Variants of an antibody Fv against a molybdopterin synthase subunit

The target is the molybdopterin synthase sulfur carrier subunit from Halobacteria.

Target sequence: MDVTVYGPLRAATEAKTVEVTVDGDTVGAVITAFVDAYPRAESQLVDEGGDLRPSVRVMVDGDSADRDERVPPDATIELFPAMRGG

Starting Fv, numbered sequentially along each chain: VH: EVQLLESGGGLVQPGGSLRLSCAASGFTSSKGAMSWVRQAPGKGLEWVSSIHTKSGYTYYADSVKGRFTISRDNSKNTLYLQMNSLRAEDTAVYYCARRVLIDGDDPYLTFVWGQGTTVTVSS VL: QAVLTQPASLSASPGASASLTCTLRSGINVGKYFIYWYQQKPGSPPQYLLRYFSDEYKQQGSGVPSRFSGSKDASANAGILLISGLQSEDEADYYCMIVKKKALVFGGGTKLTVL

Predicted starting complex, target first:
Amino acid sequence: MDVTVYGPLRAATEAKTVEVTVDGDTVGAVITAFVDAYPRAESQLVDEGGDLRPSVRVMVDGDSADRDERVPPDATIELFPAMRGG
Amino acid sequence: EVQLLESGGGLVQPGGSLRLSCAASGFTSSKGAMSWVRQAPGKGLEWVSSIHTKSGYTYYADSVKGRFTISRDNSKNTLYLQMNSLRAEDTAVYYCARRVLIDGDDPYLTFVWGQGTTVTVSS
Amino acid sequence: QAVLTQPASLSASPGASASLTCTLRSGINVGKYFIYWYQQKPGSPPQYLLRYFSDEYKQQGSGVPSRFSGSKDASANAGILLISGLQSEDEADYYCMIVKKKALVFGGGTKLTVL
Repeated sequence: MDVTVYGPLRAATEAKTVEVTVDGDTVGAVITAFVDAYPRAESQLVDEGGDLRPSVRVMVDGDSADRDERVPPDATIELFPAMRGG
Repeated sequence: EVQLLESGGGLVQPGGSLRLSCAASGFTSSKGAMSWVRQAPGKGLEWVSSIHTKSGYTYYADSVKGRFTISRDNSKNTLYLQMNSLRAEDTAVYYCARRVLIDGDDPYLTFVWGQGTTVTVSS
Repeated sequence: QAVLTQPASLSASPGASASLTCTLRSGINVGKYFIYWYQQKPGSPPQYLLRYFSDEYKQQGSGVPSRFSGSKDASANAGILLISGLQSEDEADYYCMIVKKKALVFGGGTKLTVL
């Protein structure tokens, strides 16, 4: 699954688009797989409880999506990190 | 540089059929969504249909559901729109569009559009 | 009722600013969507200008002048395209779009005339 990252996330991935192997078909599964592949991105995406930080946006084919929403297998994913240390 | 070229437009009578093609070049991946968007003369843009090129998942506007079929041939990098039971209100320029990563210092995802092919449904 | 509503036309003078609105239907919150903006000149396909979610989440198209910018007016439930320093080449049709339930939903477009 291709994941395009923005802002400070690019420092964690050292790339603008990465391929992530996802076990599952939800936004939550994508985030879990992404953080597992790029642990330095975790604090910019999730809080201590594992919830997405309020300012984080996950876009699935250009549509804003919540953690429980299903993701088509070849969707294009965009991750916008939390701002201001979020 | 992704380039899209539509073809297959023409004049057809109501109730007729037509198949549009969209040849794509500059792709390095078959992933992502491709779409048909139409524009009636003097009117705005209207989404018609989309397909995820690898998974084959399809979506249709209510105005065309049951009459139009989107498909693709990944070996030819070609998107198709089979249009059946055509009506006068289907008269439009039909654009092919694809979500692509625009390269550069700050890449972003957007739609690349073809030049369009004209369909006229008239008696 | 249309999902996205744009005024049919707008006129402004060279060097002035134009503020183009894209109002979402009641019950659809502008704060939850990226608002995409496209410019279309006669005989040409639409060209991506920018998209706007917030000042933190926005992307300008490559080669699109900085005098084009996006914003939102939450009280009007609207996205806004601001074009400052209007030039004659800005005369065009402008469309807003959102992605909703897998569909690309376009506004009706605004014809901008630069007098």

However plausible they look, the structures and binding effects described here are computed predictions, not measurements.

Q: What does VL E56F, in CDR-L2, do to the starting design?

A: Predicted affinity is about the same, and the start remains the incumbent. Glutamate and phenylalanine both rest against target M83, so the aromatic ring appears to add little.

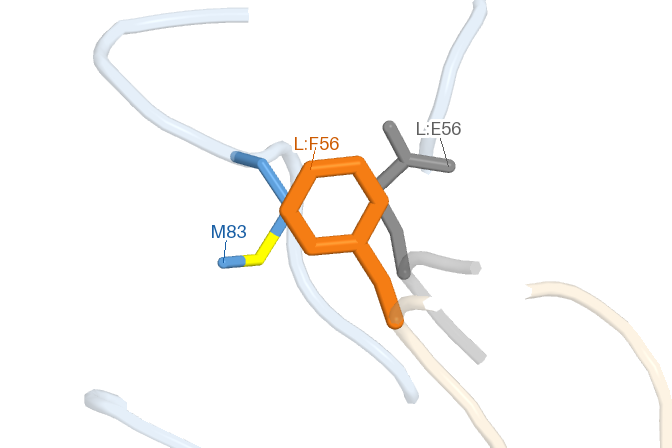
VL E56F beside target M83, with the old side chain gray, the new one orange and the target blue. Throughout, dashed lines are the polar contacts of just the one model drawn; the discussion ignores those that don't recur across predictions.

Q: How does VH P107G, in CDR-H3, fare?

A: Predicted binding is essentially unchanged, so proline stays. It lies against target K16, whereas glycine only grazes target Y6, R10 and K16. VH D106 also loses its salt bridge to target R10, and VH Y57 its contact with target P73, which suggests that these interactions are dispensable.

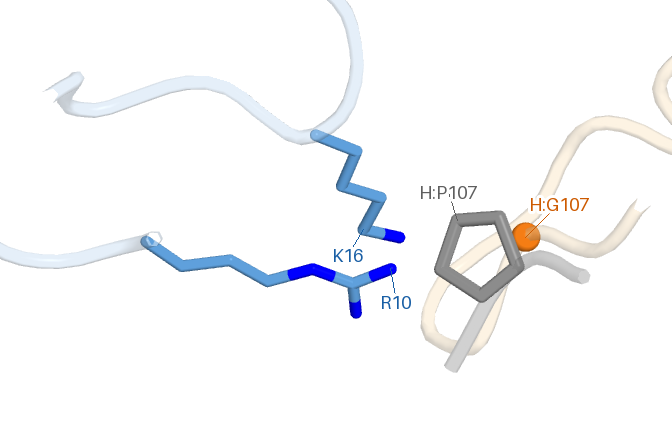
VH P107G with target R10 and K16.

Q: What follows from VH R99Q, in the same loop?

A: A large predicted gain makes this the incumbent. Arginine touches target D61 and hydrogen-bonds to target T76; glutamine keeps both interactions and adds a hydrogen bond to D61. Elsewhere, VH G32 forms a backbone-to-backbone hydrogen bond with target D74, and VH L101 and P107 meet target T4, although VH L109 leaves target E78. Even beside an acidic residue, a shorter, neutral amide seems to fit better than a long cation.

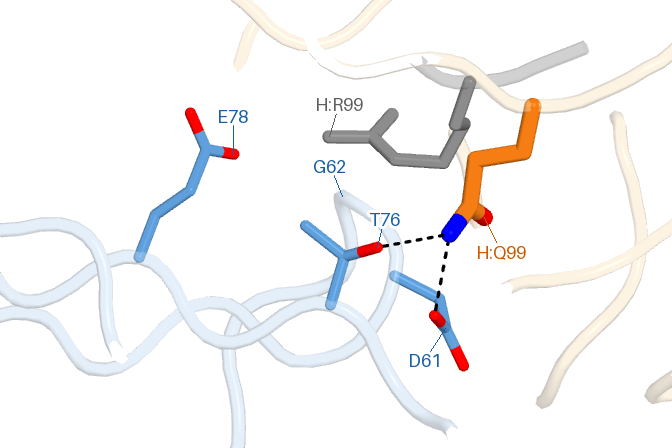
VH R99Q among target D61, G62, T76 and E78.

Q: What if VH G32A, in CDR-H1, is paired with the framework swap VL R51K?

A: The pair is predicted to impair binding severely and is dropped. In the incumbent, the glycine bonds to the backbone of target D74 and the arginine forms a salt bridge with target E78. The variant cannot be placed reliably on the target. An added methyl might crowd the backbone contact, or lysine might reach the glutamate less well, but this round cannot separate the two.

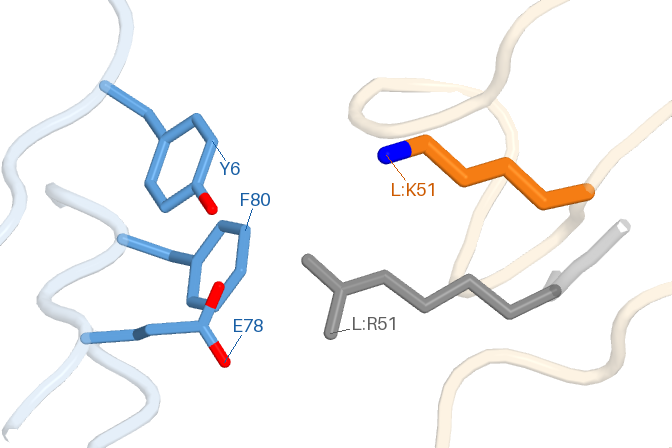
VL R51K with target Y6, E78 and F80.

Q: How do VH H52V, in CDR-H2, and VL V99K, in CDR-L3, work together?

A: Predicted affinity is far lower, and the incumbent stands. The histidine hydrogen-bonds to target D61 and lies against target P72 and D74, while VL V99 sits on target G62 and D63. No trustworthy pose emerges for the variant. A valine side chain cannot supply the histidine's hydrogen bond, and lysine puts length and charge at a compact contact, so either swap could contribute.

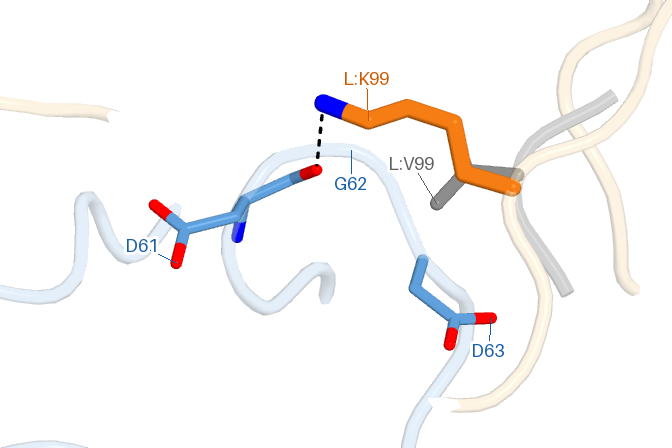
VL V99K with target D61, G62 and D63.

Q: What about the neighbouring CDR-H2 swaps VH K54N and S55Q?

A: The modelled interface deteriorates, and neither is kept. Both original residues make backbone hydrogen bonds with target D74, and the serine adds a side-chain bond. Afterwards, asparagine leans on target P73 and glutamine finds no lasting partner. VH H52 and T53 pick up bonds to target D74, but VH G32 loses its own. The rearranged network apparently holds that aspartate less well.

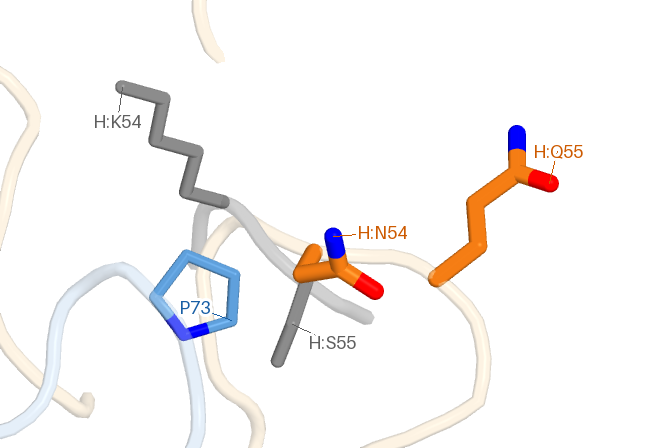
VH K54N and S55Q near target P73, with the old binder laid onto the new pose.

Q: What is the effect of VL Y57R, in CDR-L2?

A: The variant is predicted to bind more weakly, so tyrosine stays. Its ring lies against target F80 and M83, and it hydrogen-bonds to the backbone of target P81. Arginine retains these contacts and adds a bond to the backbone of target S55, but brings its positive charge close to target R57. VL F53 also loses contact with target M59. Repulsion and the missing ring plausibly outweigh the added bond.

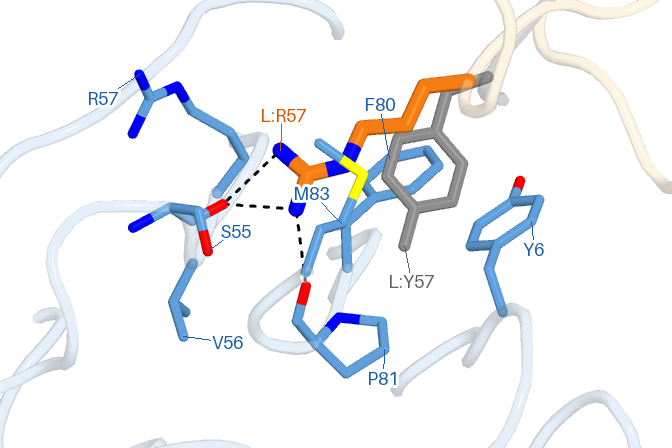
VL Y57R with target S55, R57, F80, P81 and M83.

Q: Does VL K100H, in CDR-L3, change anything?

A: It is predicted to improve binding and joins the incumbent. Lysine and histidine each only brush target D63, so the contacts do not explain the gain.

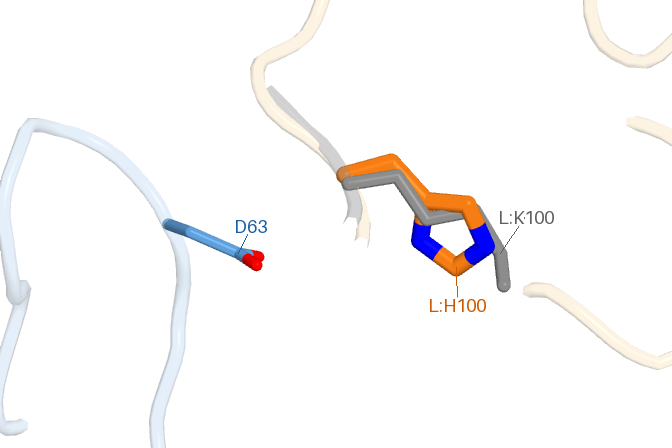
VL K100H beside target D63.

Q: What happens with VL R51H, in the framework?

A: The predicted loss is large, and arginine is retained. In the incumbent it hydrogen-bonds to target Y6 and pairs with target E78. Histidine makes no persistent contact, and VL F53 slips off target M59. Shorter and mostly uncharged, histidine probably lacks both the reach and the charge that this site calls for.

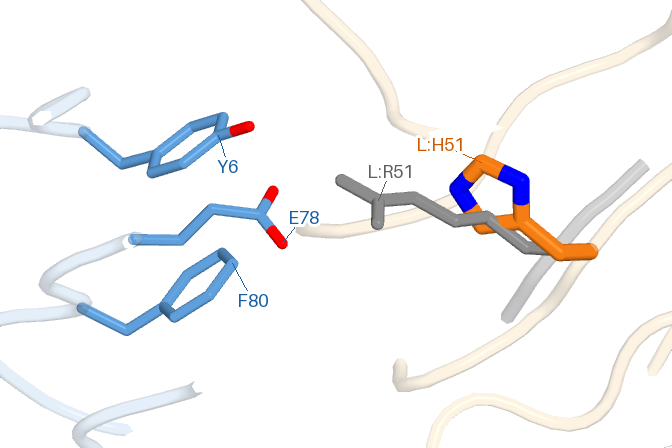
VL R51H with target Y6, E78 and F80.

Q: How does VL V99T, in CDR-L3, compare with the incumbent?

A: Predicted affinity is lower, and the swap is set aside. Valine covers target G62 and D63, while threonine touches only D63. VH Q99 trades its bonds to target D61 and T76 for one to the D61 backbone, and VL F53 leaves target M59, though VL Y57 gains a bond to target P81. Since threonine is close to valine in size, its polarity is the likelier difficulty.

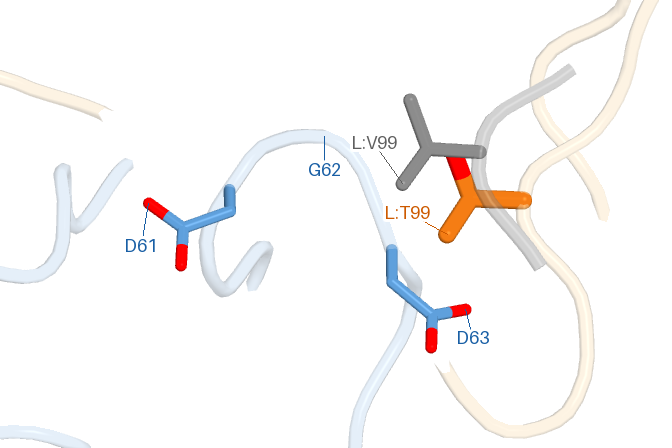
VL V99T with target D61, G62 and D63.

Q: What does VH L109D do in CDR-H3?

A: It is predicted to impair binding sharply and is discarded. Leucine nestles against target D61 and T76, whereas the aspartate variant has no dependable pose. A reasonable inference is that the swap removes nonpolar contact while setting a negative charge beside that of target D61.

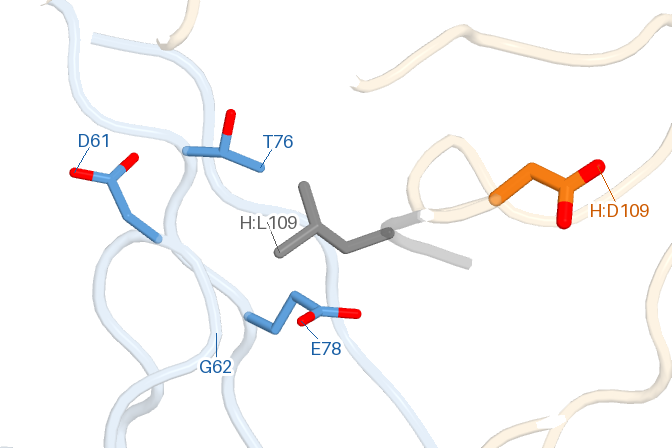
VH L109D laid onto the earlier design's pose, with target D61, G62, T76 and E78.

Q: And VL V99K on its own?

A: This variant is predicted to bind far more weakly, so valine stays. Lysine keeps the contacts with target G62 and D63, reaches target D61 and bonds to its backbone. VH H52 also gains contact with target D61, while VL F53 loses target M59. The added contacts do not account for the result; confining a long, charged side chain may cost more than they return. This swap could suffice to explain the earlier loss alongside VH H52V, whose own effect remains unknown.

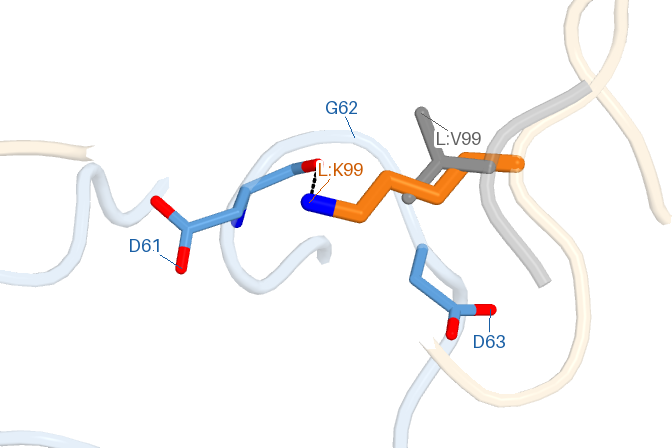
VL V99K beside target D61, G62 and D63.

Q: What comes of combining VH K54N with VL F34N, in CDR-L1?

A: A large predicted loss leaves the incumbent in place. There, VH K54 engages target D74 and VL F34 lies against target M59 and F80. The variant's placement is too uncertain to read. Replacing a ring with a small amide probably deprives that hydrophobic patch of a partner, but neither swap is tested alone, and VH K54N also features in an earlier predicted loss.

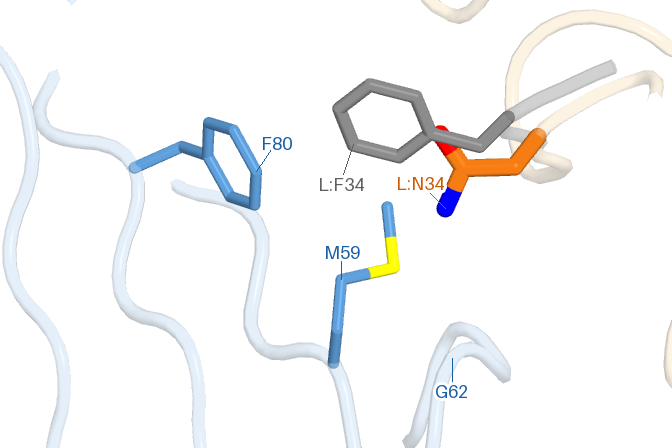
VL F34N with target M59, G62 and F80.

Q: How does the single swap VH G32N fare in CDR-H1?

A: The modelled interface deteriorates greatly, and glycine is kept. Glycine bonds backbone to backbone with target D74; with asparagine, no credible complex emerges. So close an approach may leave no room for a side chain, a reading that also fits the round containing VH G32A.

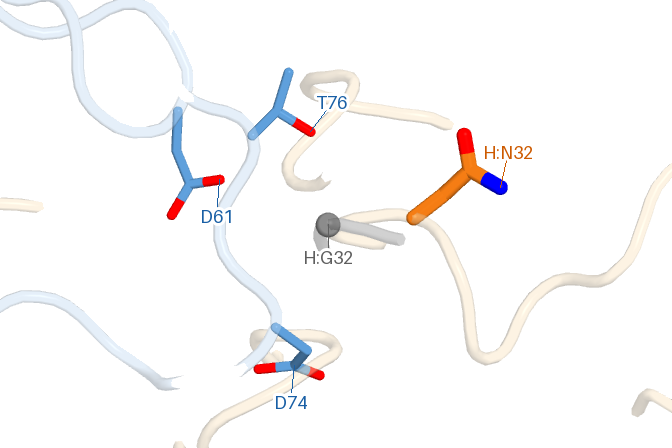
VH G32N laid onto the earlier design's pose, with target D61, D74 and T76.

Q: What if VL K32R, in CDR-L1, comes with VL F53L, in CDR-L2?

A: Predicted affinity is higher, and both swaps enter the incumbent. Lysine only skims target M59 and S64, whereas arginine hydrogen-bonds to S64 and forms a salt bridge with target D66, despite nearing the like charge of target R57. Leucine preserves phenylalanine's contacts with target R57 and M59 and adds target F80. VL Y57 also bonds to the backbone of target P81. Better polar pairing and a snugger hydrophobic fit are both plausible, and the credit cannot be divided.

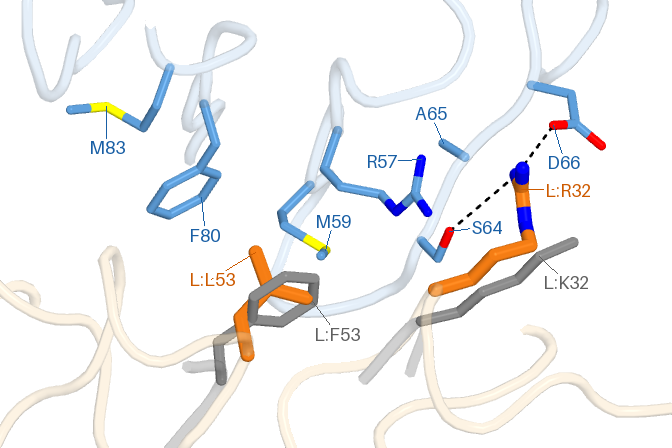
VL K32R and F53L with target R57, M59, S64, D66 and F80.

Q: What do VH T53S, in CDR-H2, and VH L109H, in CDR-H3, do together?

A: They are predicted to impair binding, and neither is carried forward. Threonine scarcely reaches target D74, while serine makes a backbone hydrogen bond with it, and VL Y57 gains contact with target P81. Histidine, however, keeps only target T76, giving up leucine's contact with target D61. A preference for nonpolar leucine would agree with VH L109D, although the paired swap leaves the cause open.

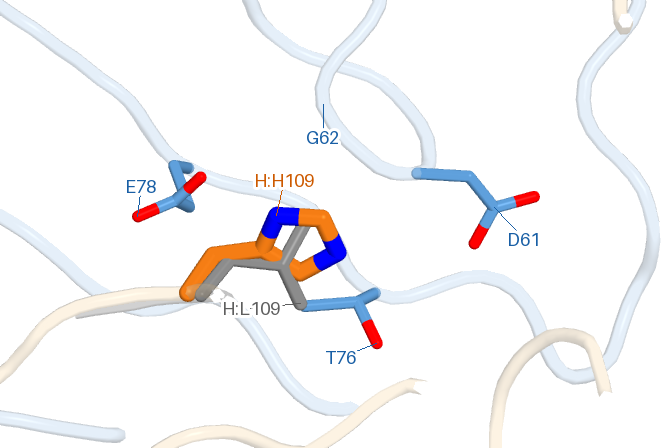
VH L109H with target D61, G62, T76 and E78.

The best design overall carries VH R99Q with VL K32R, F53L and K100H. It is predicted to bind far more tightly than the start, and its interface is modelled with confidence.

Final sequence: VH: EVQLLESGGGLVQPGGSLRLSCAASGFTSSKGAMSWVRQAPGKGLEWVSSIHTKSGYTYYADSVKGRFTISRDNSKNTLYLQMNSLRAEDTAVYYCARQVLIDGDDPYLTFVWGQGTTVTVSS VL: QAVLTQPASLSASPGASASLTCTLRSGINVGRYFIYWYQQKPGSPPQYLLRYLSDEYKQQGSGVPSRFSGSKDASANAGILLISGLQSEDEADYYCMIVHKKALVFGGGTKLTVL

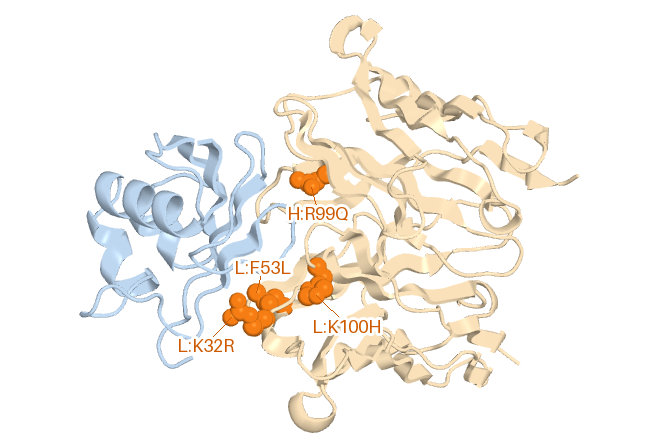
The whole final complex, with the target pale blue, the binder pale orange and side chains that differ from the start as orange spheres.

On VH, the predictions favor close-fitting hydrogen bonds around target D61, D74 and T76. That means neutral glutamine at VH 99, glycine at VH 32 and nonpolar leucine at VH 109. VH H52, K54 and S55 also look worth keeping, on the evidence of paired swaps.

On VL, they favor hydrophobic cover for target M59, F80 and M83, supplied by VL F34, L53 and Y57, and compact valine at VL 99 against target G62 and D63. Arginine suits VL 51, facing target E78, and possibly VL 32, facing target D66. Support for VL R32, F34 and L53 comes only from paired swaps, and histidine is favored at VL 100 for no visible reason. VL 56 and VH 107 tolerate the swaps tried.

The predictions argue against a side chain at VH 32, an acid at VH 109, a positive charge at VL 57, a shorter replacement for VL R51, and a polar or charged residue at VL 99.